# Designing a helical minibinder against a hydrophobin

The target, a hydrophobin from Dendrothele bispora, poses a problem of mixed chemistry. Its site combines oily phenylalanine, leucine, isoleucine and proline side chains with aspartates, an arginine and exposed backbone. A binder has to cover the nonpolar surface without leaving polar groups buried and unpaired.

Target sequence: MFNRLSTLVATIALAMAVAKAQCATGSVAECCDTTIDVTTPADPFVEIILRLLGIPASTATGSVGIDCQPGSDCGDPLCCTTAATVNIPILGGLTPVAAGCVPA

Starting binder, a three-helix design: NKKKKKKKKKEEELRKELEELIKELIKLIKKLKKKTGDSSSTEQALKFIYKMIEKAENMDNPDLLEEAIDQLEDLIDIVEDAIDQD

Here is the predicted structure of the unmutated complex.
């Protein structure tokens, strides 16, 4: 009986430790093929790219990911505040993008 | 089928045009960076451009290629205006 309680407590602690390695509430884990850093000071090309992607500058803090998928099983996992599929003709049409990304 | 071959020839002509416009954009980005003196943004611009090149190689819809060309021509106009304004 008491060994089962200790096992349950250890299991909960391990699950909480995994949750601490996850993204903060309000962010989702994304793996993106291409990441554009938008924290660099006023870059005219970056601002033009954000306009083409339809991403408001207010939501583009950190970085923007292109060809993203949910998850963290990749070389550079991200925590992003927004993820959407956007029609971007110069990127081949419907493109999964993520915005407000920081390293996980 | 001759109709499929005609569509494929049109598609390849449009893809070549898109690729030439991408090359022009690269030249303009380098010119803009020289005028602004900000070399750090060239890396971000090149990341986006390499993604466009990858996508252009896999586009097989002439209507989509035409939309992409139109959008890229608009982008080139914006960059040219930025170069002239400074």
């Amino acid at each position: 009986m008491f060994n089962r309680l200790s096992t349950l407590v250890a299991t909960i602690a391990l699950a909480m430790a995994v949750a601490k390695a996850q993204c903060a509430t309000g962010s989702v884990a994304e793996c993106c093929d291409t990441t554009i850093d938008v924290t660099t000071p006023a870059d005219p090309f970056v601002e033009i790219i954000l306009r083409l992607l339809g991403i408001p500058a207010s939501t583009a803090t950190g970085s923007v990911g292109i060809d993203c998928q949910p998850g963290s099983d990749c070389g550079d996992p991200l925590c992003c505040t927004t993820a959407a599929t956007v029609n971007i003709p110069i990127l081949g049409g419907l493109t999964p993008v993520a915005a407000g990304c920081v390293p996980a | 089928n001759k109709k499929k071959k005609k569509k494929k020839k049109k598609e390849e002509e449009l893809r070549k045009e898109l690729e030439e416009l991408i090359k022009e954009l690269i030249k303009l980005i380098k010119k803009l960076k020289k005028k602004t003196g900000d070399s750090s943004s060239t890396e971000q611009a090149l990341k986006f451009i390499y993604k466009m090149i990858e996508k252009a190689e896999n586009m097989d819809n002439p209507d989509l290629l035409e939309e992409a060309i139109d959008q890229l021509e608009d982008l080139i106009d914006i960059v040219e205006d930025a170069i002239d304004q400074d």

All structures and effects here come from computational prediction, and real binding may differ. Each candidate adds mutations to the baseline, the best binder up to that point.

## A45L and K47N

Incorporating A45L and K47N is predicted to reduce affinity. On binder helix 2, Leu45 keeps alanine's contact with target Phe45 and adds target Ile49, but Asn47 gives up lysine's hydrogen bond to the backbone of target Thr35. Binder Phe48 also loses target Ile90, so the added packing appears not to cover the losses.

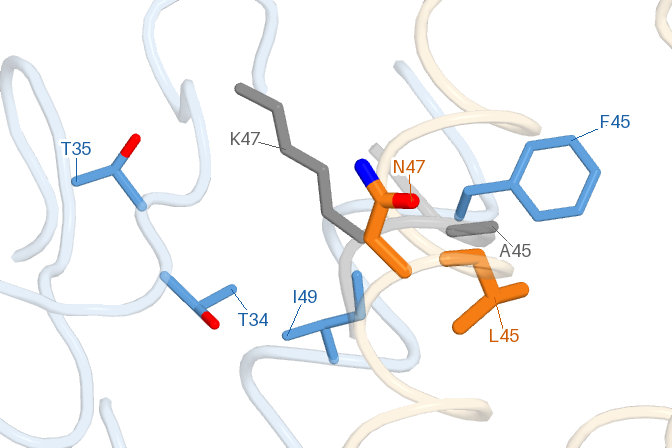
A45L and K47N near target Thr35, Phe45 and Ile49, with old side chains gray, new ones orange and target residues blue. Only one of the repeated predictions is pictured each time, with dashes for its possible hydrogen bonds; the text counts only contacts that most of the models share.

## A45Y and K47Y

In the model, the A45Y/K47Y variant seems to bind less strongly than the baseline. Binder Tyr45 reaches only target Phe45, as alanine does, and Tyr47 trades the backbone hydrogen bond for packing on target Thr34. Either the bulk or the missing bond could be responsible.

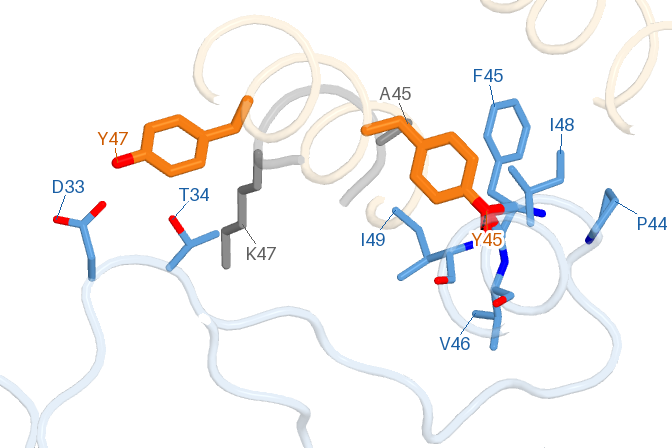
A45Y and K47Y near target Thr34 and Phe45.

## Q44R, A45L, F48D and M59N

Were the binder to take on Q44R, A45L, F48D and M59N, the predicted result would be a large loss of binding. The complex has no reliable arrangement, so the new contacts are unknown. F48D is a plausible culprit, since it puts a charge where a ring rests against target Ile49, Ile66, Ile90 and Leu91.

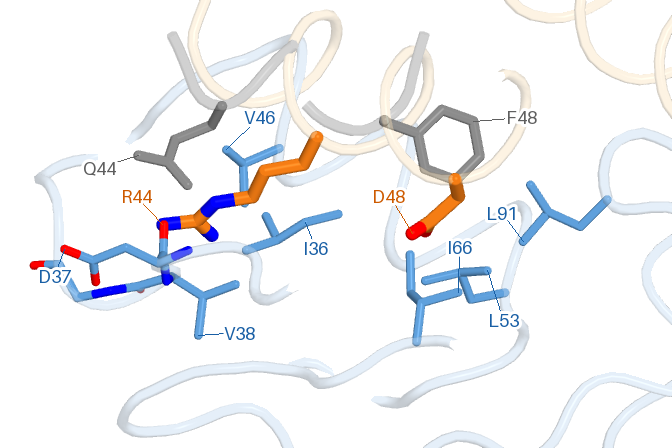
F48D and Q44R, with the variant overlaid on the baseline pose, near target Ile36, Asp37, Ile66 and Leu91.

## Q44L and L64F

Incorporating Q44L and L64F is expected to reduce affinity sharply. Binder Leu44 still lies against target Ile36 and Asp37, but cannot make glutamine's hydrogen bond to the Asp37 backbone. On helix 3, Phe64 only grazes target Pro89 and Gly92, which leucine packs against.

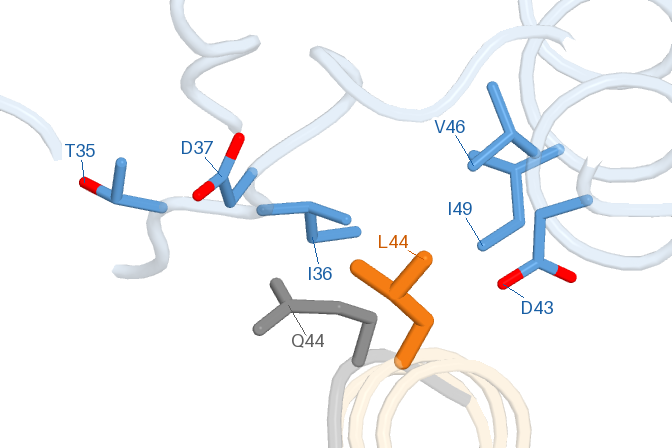
Q44L beside target Ile36 and Asp37.

## M52F and Q71I

The M52F/Q71I variant is predicted to bind about as strongly as the baseline, which stays in place. On helix 2, Phe52 extends methionine's contact with target Ile90 to target Leu52, Ile88 and Leu91. On helix 3, Ile71 forfeits glutamine's hydrogen bond to the target Ile90 backbone. The binder shifts and loses a salt bridge to target Asp33, so gains and losses may cancel.

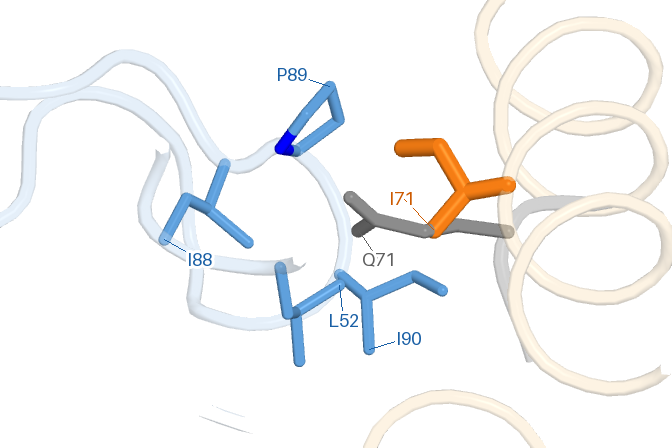
Q71I beside target Leu52, Pro89 and Ile90.

## S41M and A45S

Were the binder to adopt S41M and A45S, predicted binding would improve, so this pair joins the baseline. Binder Met41 gives up serine's hydrogen bond to target Asp43 and finds no stable partner. Binder Ser45 takes over that bond while still touching target Phe45. A small hydroxyl plausibly suits this border between acid and ring, though neither mutation is tested alone.

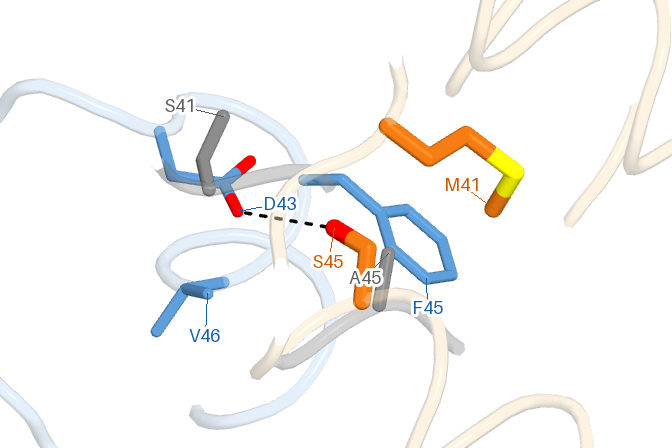
A45S and S41M near target Asp43, Phe45 and Val46.

## M41G and I49L

Incorporating M41G and I49L is predicted to cut affinity substantially. Both helix 2 positions are marginal before and after: Gly41 brushes target Asp43, Phe45 and Val46, and Leu49 brushes target Leu52 instead of Phe45. Elsewhere, binder Ser45 leaves target Phe45 and binder Phe48 leaves target Ile90. The loss may reflect this rearrangement more than either side chain.

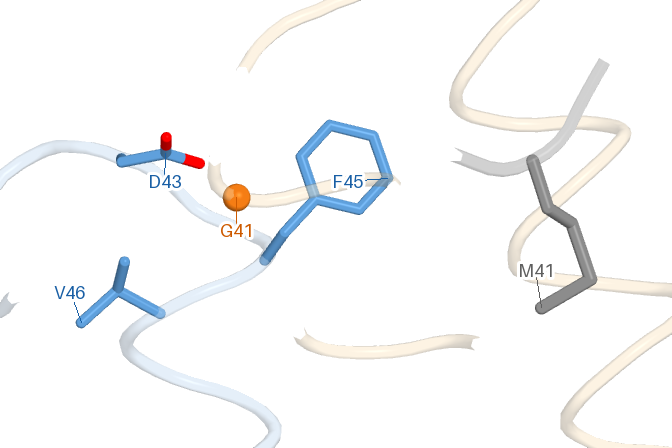
M41G near target Asp43, Phe45 and Val46, with the baseline overlaid on the new pose.

## L75F and A82F

It seems from the prediction that the L75F/A82F variant binds less strongly than the baseline. Both helix 3 positions go from glancing contact to real packing, Phe75 on target Phe45, Ile48 and Leu52, and Phe82 on target Pro44. However, binder Asp38 comes close to target Asp43, and their repulsion may offset the gain.

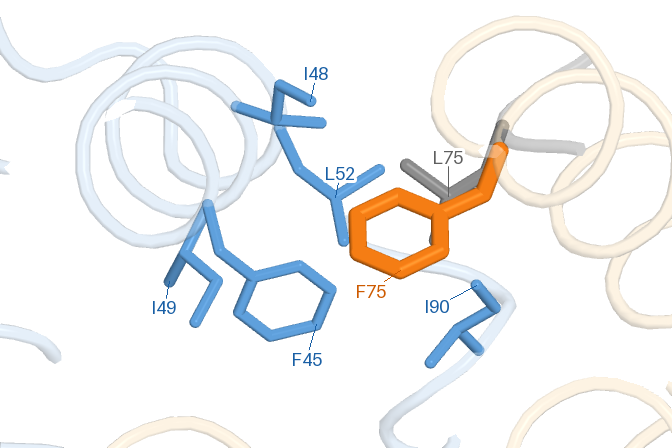
L75F among target Phe45, Ile48 and Leu52.

## S45Y and L72Y

With S45Y and L72Y, the computed result would be a large loss of binding. Binder Tyr45 keeps serine's contacts with target Asp43 and Phe45, and Tyr72 on helix 3 turns a light touch on target Ile90 into packing. Yet binder Phe48 and Ala68 both lose that isoleucine, suggesting that the rings displace existing contacts.

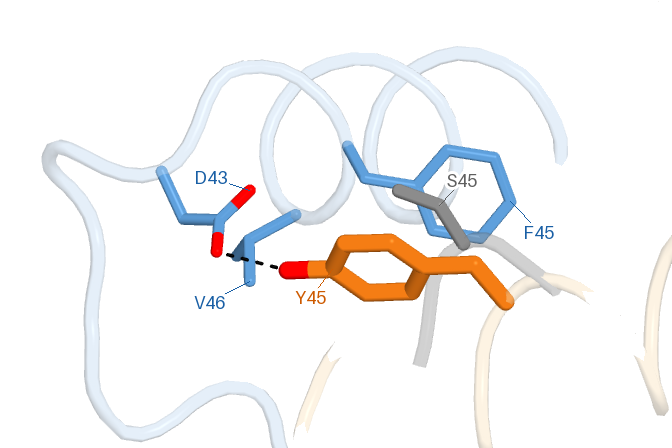
S45Y beside target Asp43 and Phe45.

## F48L and M59S

Incorporating F48L and M59S is expected to weaken affinity greatly. Binder Leu48 retains target Ile49, Leu52 and Leu91 but misses Ile36, Phe45, Ile66 and Ile90, all within phenylalanine's reach. In the binder loop between helices 2 and 3, Ser59 loses methionine's contact with target Ile90. Both smaller residues probably leave oily surface uncovered.

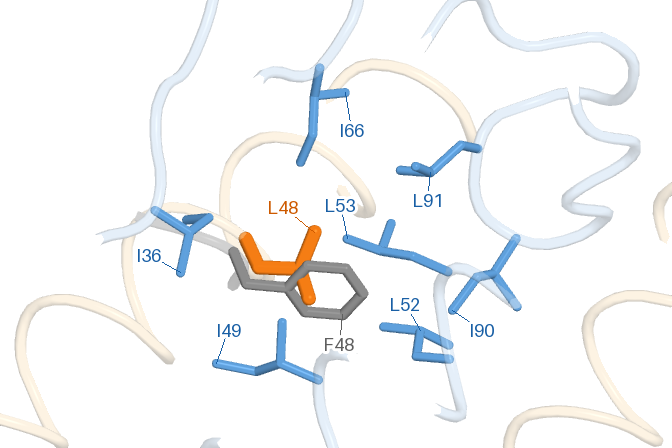
F48L among target Ile36, Ile49, Leu52, Ile66, Ile90 and Leu91.

## S40K, I49L, M59F and I78M

The variant with S40K, I49L, M59F and I78M is predicted to bind more strongly and becomes the baseline. Binder Lys40 forms a salt bridge with target Asp37, where serine has no lasting contact. Binder Leu49 now packs on target Phe45 and Ile49, Phe59 adds target Pro89 to Ile90, and Met78 adds target Arg51 to Ile48.

The credit cannot be divided among them. I49L also appears in the much weaker M41G/I49L candidate, so its value likely depends on context.

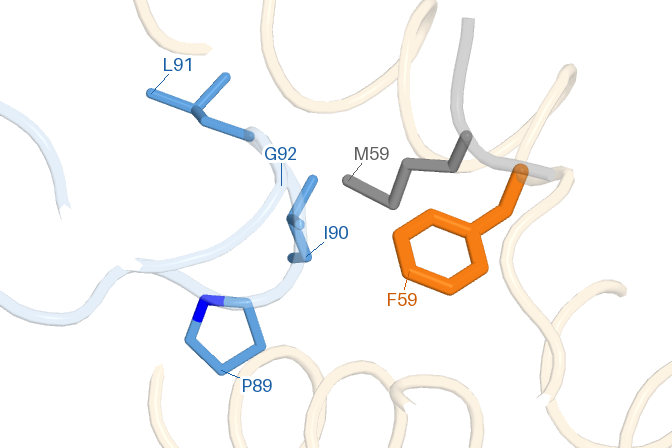
M59F beside target Pro89 and Ile90.

## S45A, A56L, Q71L and V79T

Were the binder to take on S45A, A56L, Q71L and V79T, predicted binding would fall steeply. Binder Ala45 moves from target Phe45 to Ile49, Leu56 loses alanine's faint contact with target Ile90, and Thr79 loosens valine's packing on target Ile48. Binder Leu71 lies against target Arg51 and Leu52, without glutamine's bond to the Ile90 backbone. Binder Lys33 and Thr36 also leave target Phe45, so the damage looks widespread.

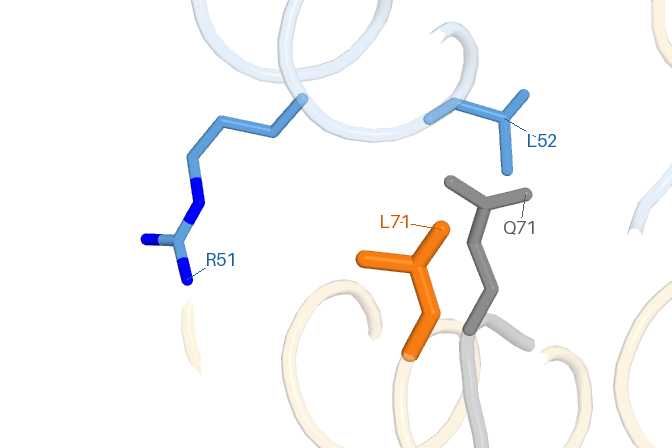
Q71L beside target Arg51 and Leu52, with the baseline overlaid on the new pose.

## A68K and Q71D

Incorporating A68K and Q71D is computed to lower affinity markedly. Binder Lys68, like alanine, only skims target Pro89 and Ile90. Binder Asp71 keeps the backbone hydrogen bond but trades target Leu52 and Ile88 for Pro89, and the salt bridge to target Asp37 disappears. New charges beside this nonpolar patch may be costly to strip of water.

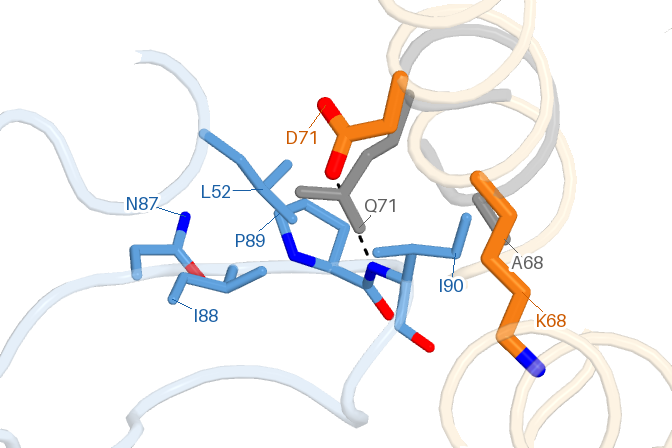
Q71D and A68K near target Leu52, Ile88, Pro89 and Ile90.

## L32Y and A68P

In the model, the L32Y/A68P variant seems to bind far less strongly than the baseline. Tyr32 on binder helix 1 covers target Pro44 and Phe45 as leucine does, and Pro68 stays marginal to target Pro89 and Ile90. These contacts explain little, although proline could distort helix 3, and binder Phe59 does lose target Pro89.

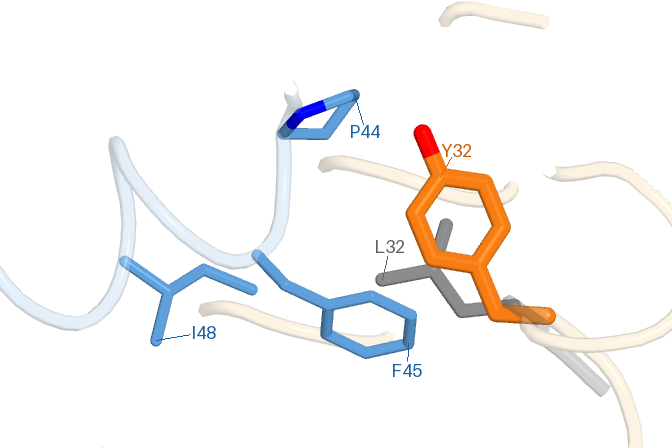
L32Y beside target Pro44 and Phe45.

## K33A, M41G, T42M and F59L

Adopting K33A, M41G, T42M and F59L would bring a large predicted loss of binding. Binder Ala33 nearly loses target Phe45, Gly41 gives up methionine's packing on target Thr40, Asp43 and Val46, and Leu59 only grazes target Pro89 and Ile90. Binder Met42 still meets target Phe45 but lacks threonine's hydrogen bond to Asp43. Every position sheds contact, so none can be singled out.

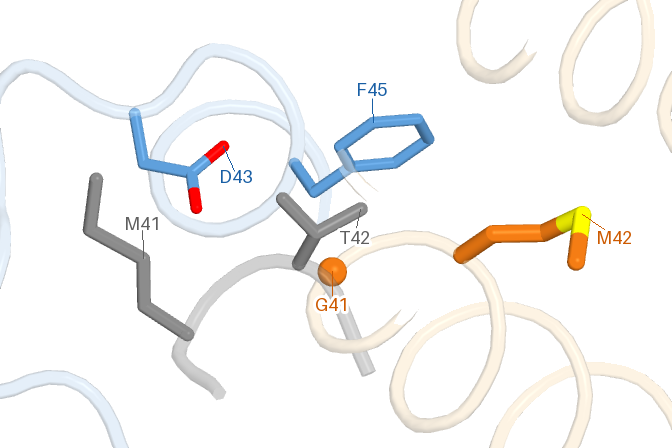
M41G and T42M near target Asp43 and Phe45, with the baseline overlaid on the new pose.

## L46I and F48H

Incorporating L46I and F48H is predicted to reduce affinity greatly. On helix 2, Ile46 preserves leucine's packing on target Phe45. Binder His48 touches only target Ile36, abandoning Thr34, Ile49, Ile66 and Leu91. The smaller, more polar ring is the likelier cause.

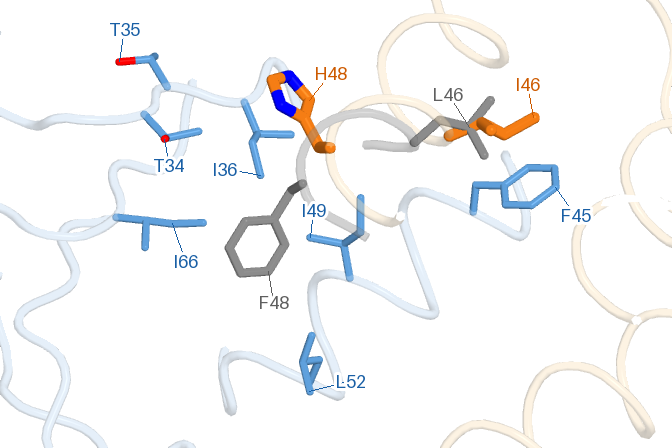
F48H and L46I near target Ile36, Phe45, Ile49 and Ile66.

## I29F and S45W

The I29F/S45W variant is expected to bind much less strongly than the baseline. Binder Phe29 on helix 1 and Trp45 both meet target Phe45, as their predecessors do, while binder Lys33 and Thr36 lose it. The added bulk probably crowds an already surrounded ring.

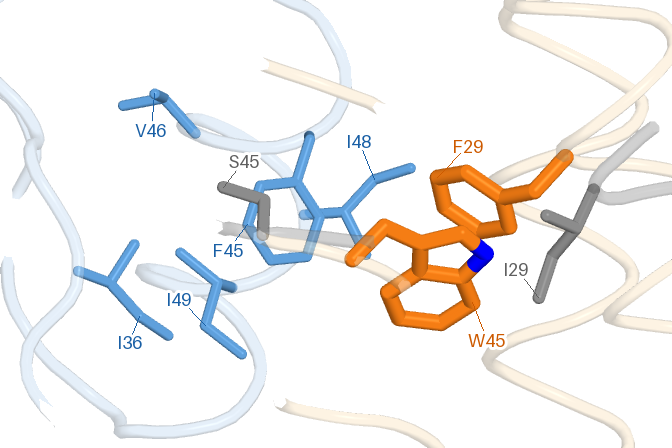
S45W and I29F around target Phe45.

## K33I and Q71E

Were the binder to take on K33I and Q71E, modelled binding would drop sharply. Binder Ile33 loses lysine's packing on target Phe45, and binder Thr36 also lets go of it. Binder Glu71 keeps the hydrogen bond to the target Ile90 backbone and swaps Ile88 for Pro89. As with aspartate, that bond may not make up for a charge among nonpolar neighbors.

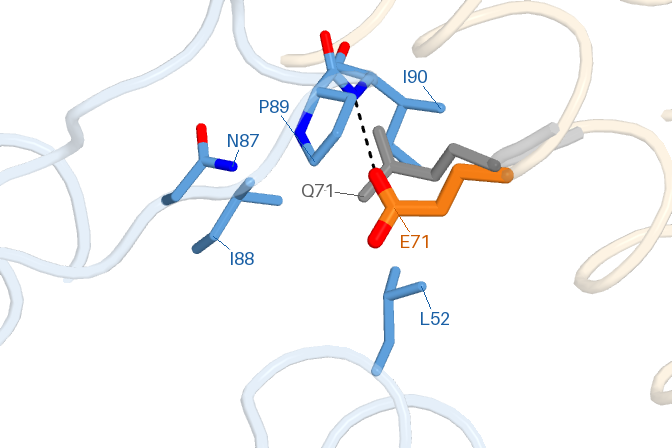
Q71E near target Leu52, Ile88, Pro89 and Ile90.

## M41G and L46I

Incorporating M41G and L46I is predicted to boost affinity, and both are kept. Binder Gly41 exchanges methionine's packing for light contact with target Ile36, Asp37 and Val46, while Ile46 stays on target Phe45. Binder Ser39 gains a hydrogen bond to target Asp43 and binder Asp81 a salt bridge to target Arg51, though the Asp37 salt bridge is lost.

Each mutation also occurs in much weaker candidates, so the benefit seems to depend on the combination, perhaps through a small change in how the binder sits.

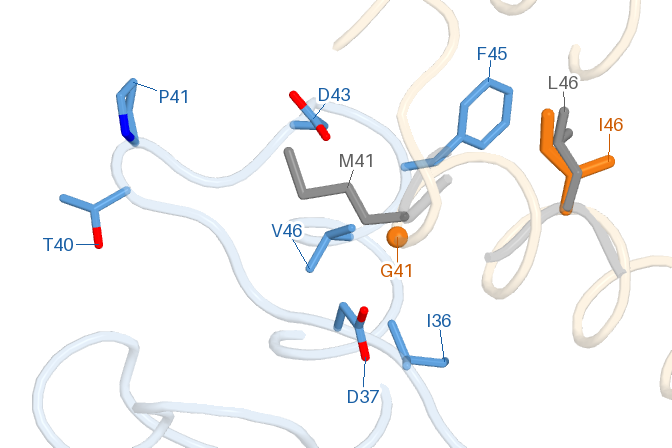
M41G and L46I near target Ile36, Asp37, Asp43, Phe45 and Val46.

## The resulting design

The best design overall is: NKKKKKKKKKEEELRKELEELIKELIKLIKKLKKKTGDSKGTEQSIKFLYKMIEKAENFDNPDLLEEAIDQLEDLIDMVEDAIDQD

It carries S40K, S41G, A45S, L46I, I49L, M59F and I78M. It is predicted to bind far better than the starting binder, with a confidently modelled interface.

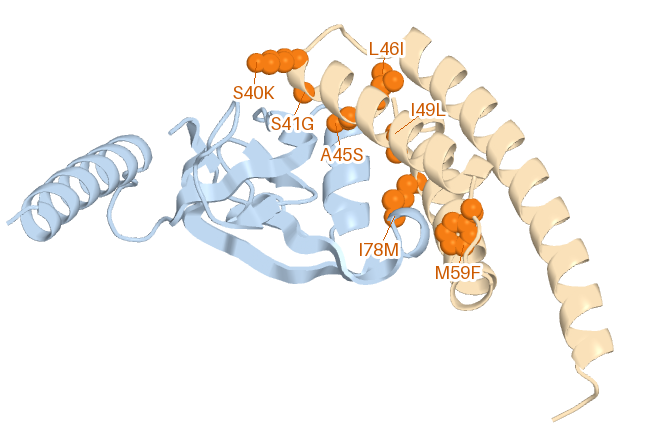
The final complex, with the target pale blue, the binder pale orange and side chains that differ from the start as orange spheres.

## What this target wants

The predictions favor surrounding target Phe45 with aliphatic surface from binder Ile29, Leu32, Lys33, Thr36, Ile46 and Leu49, with a small serine at binder position 45. They favor phenylalanine at binder position 48, against target Ile49, Ile66 and Leu91, and at 59, against target Pro89 and Ile90. Binder Met52, Leu75, Met78 and Val79 supply nonpolar cover for target Ile48 and Leu52.

The favored polar contacts are mostly neutral. Binder Gln44 bonds to the backbone of target Thr35 and Asp37, binder Gln71 to that of target Ile90, and binder Ser39 and Thr42 to target Asp43. Binder Asp81 adds a salt bridge to target Arg51.

The predictions disfavor bulk at binder position 45, smaller or polar residues at 48, acids at 71, and large rings that displace neighboring contacts. Because every candidate combines mutations, these preferences are inferences about single positions and may change with context.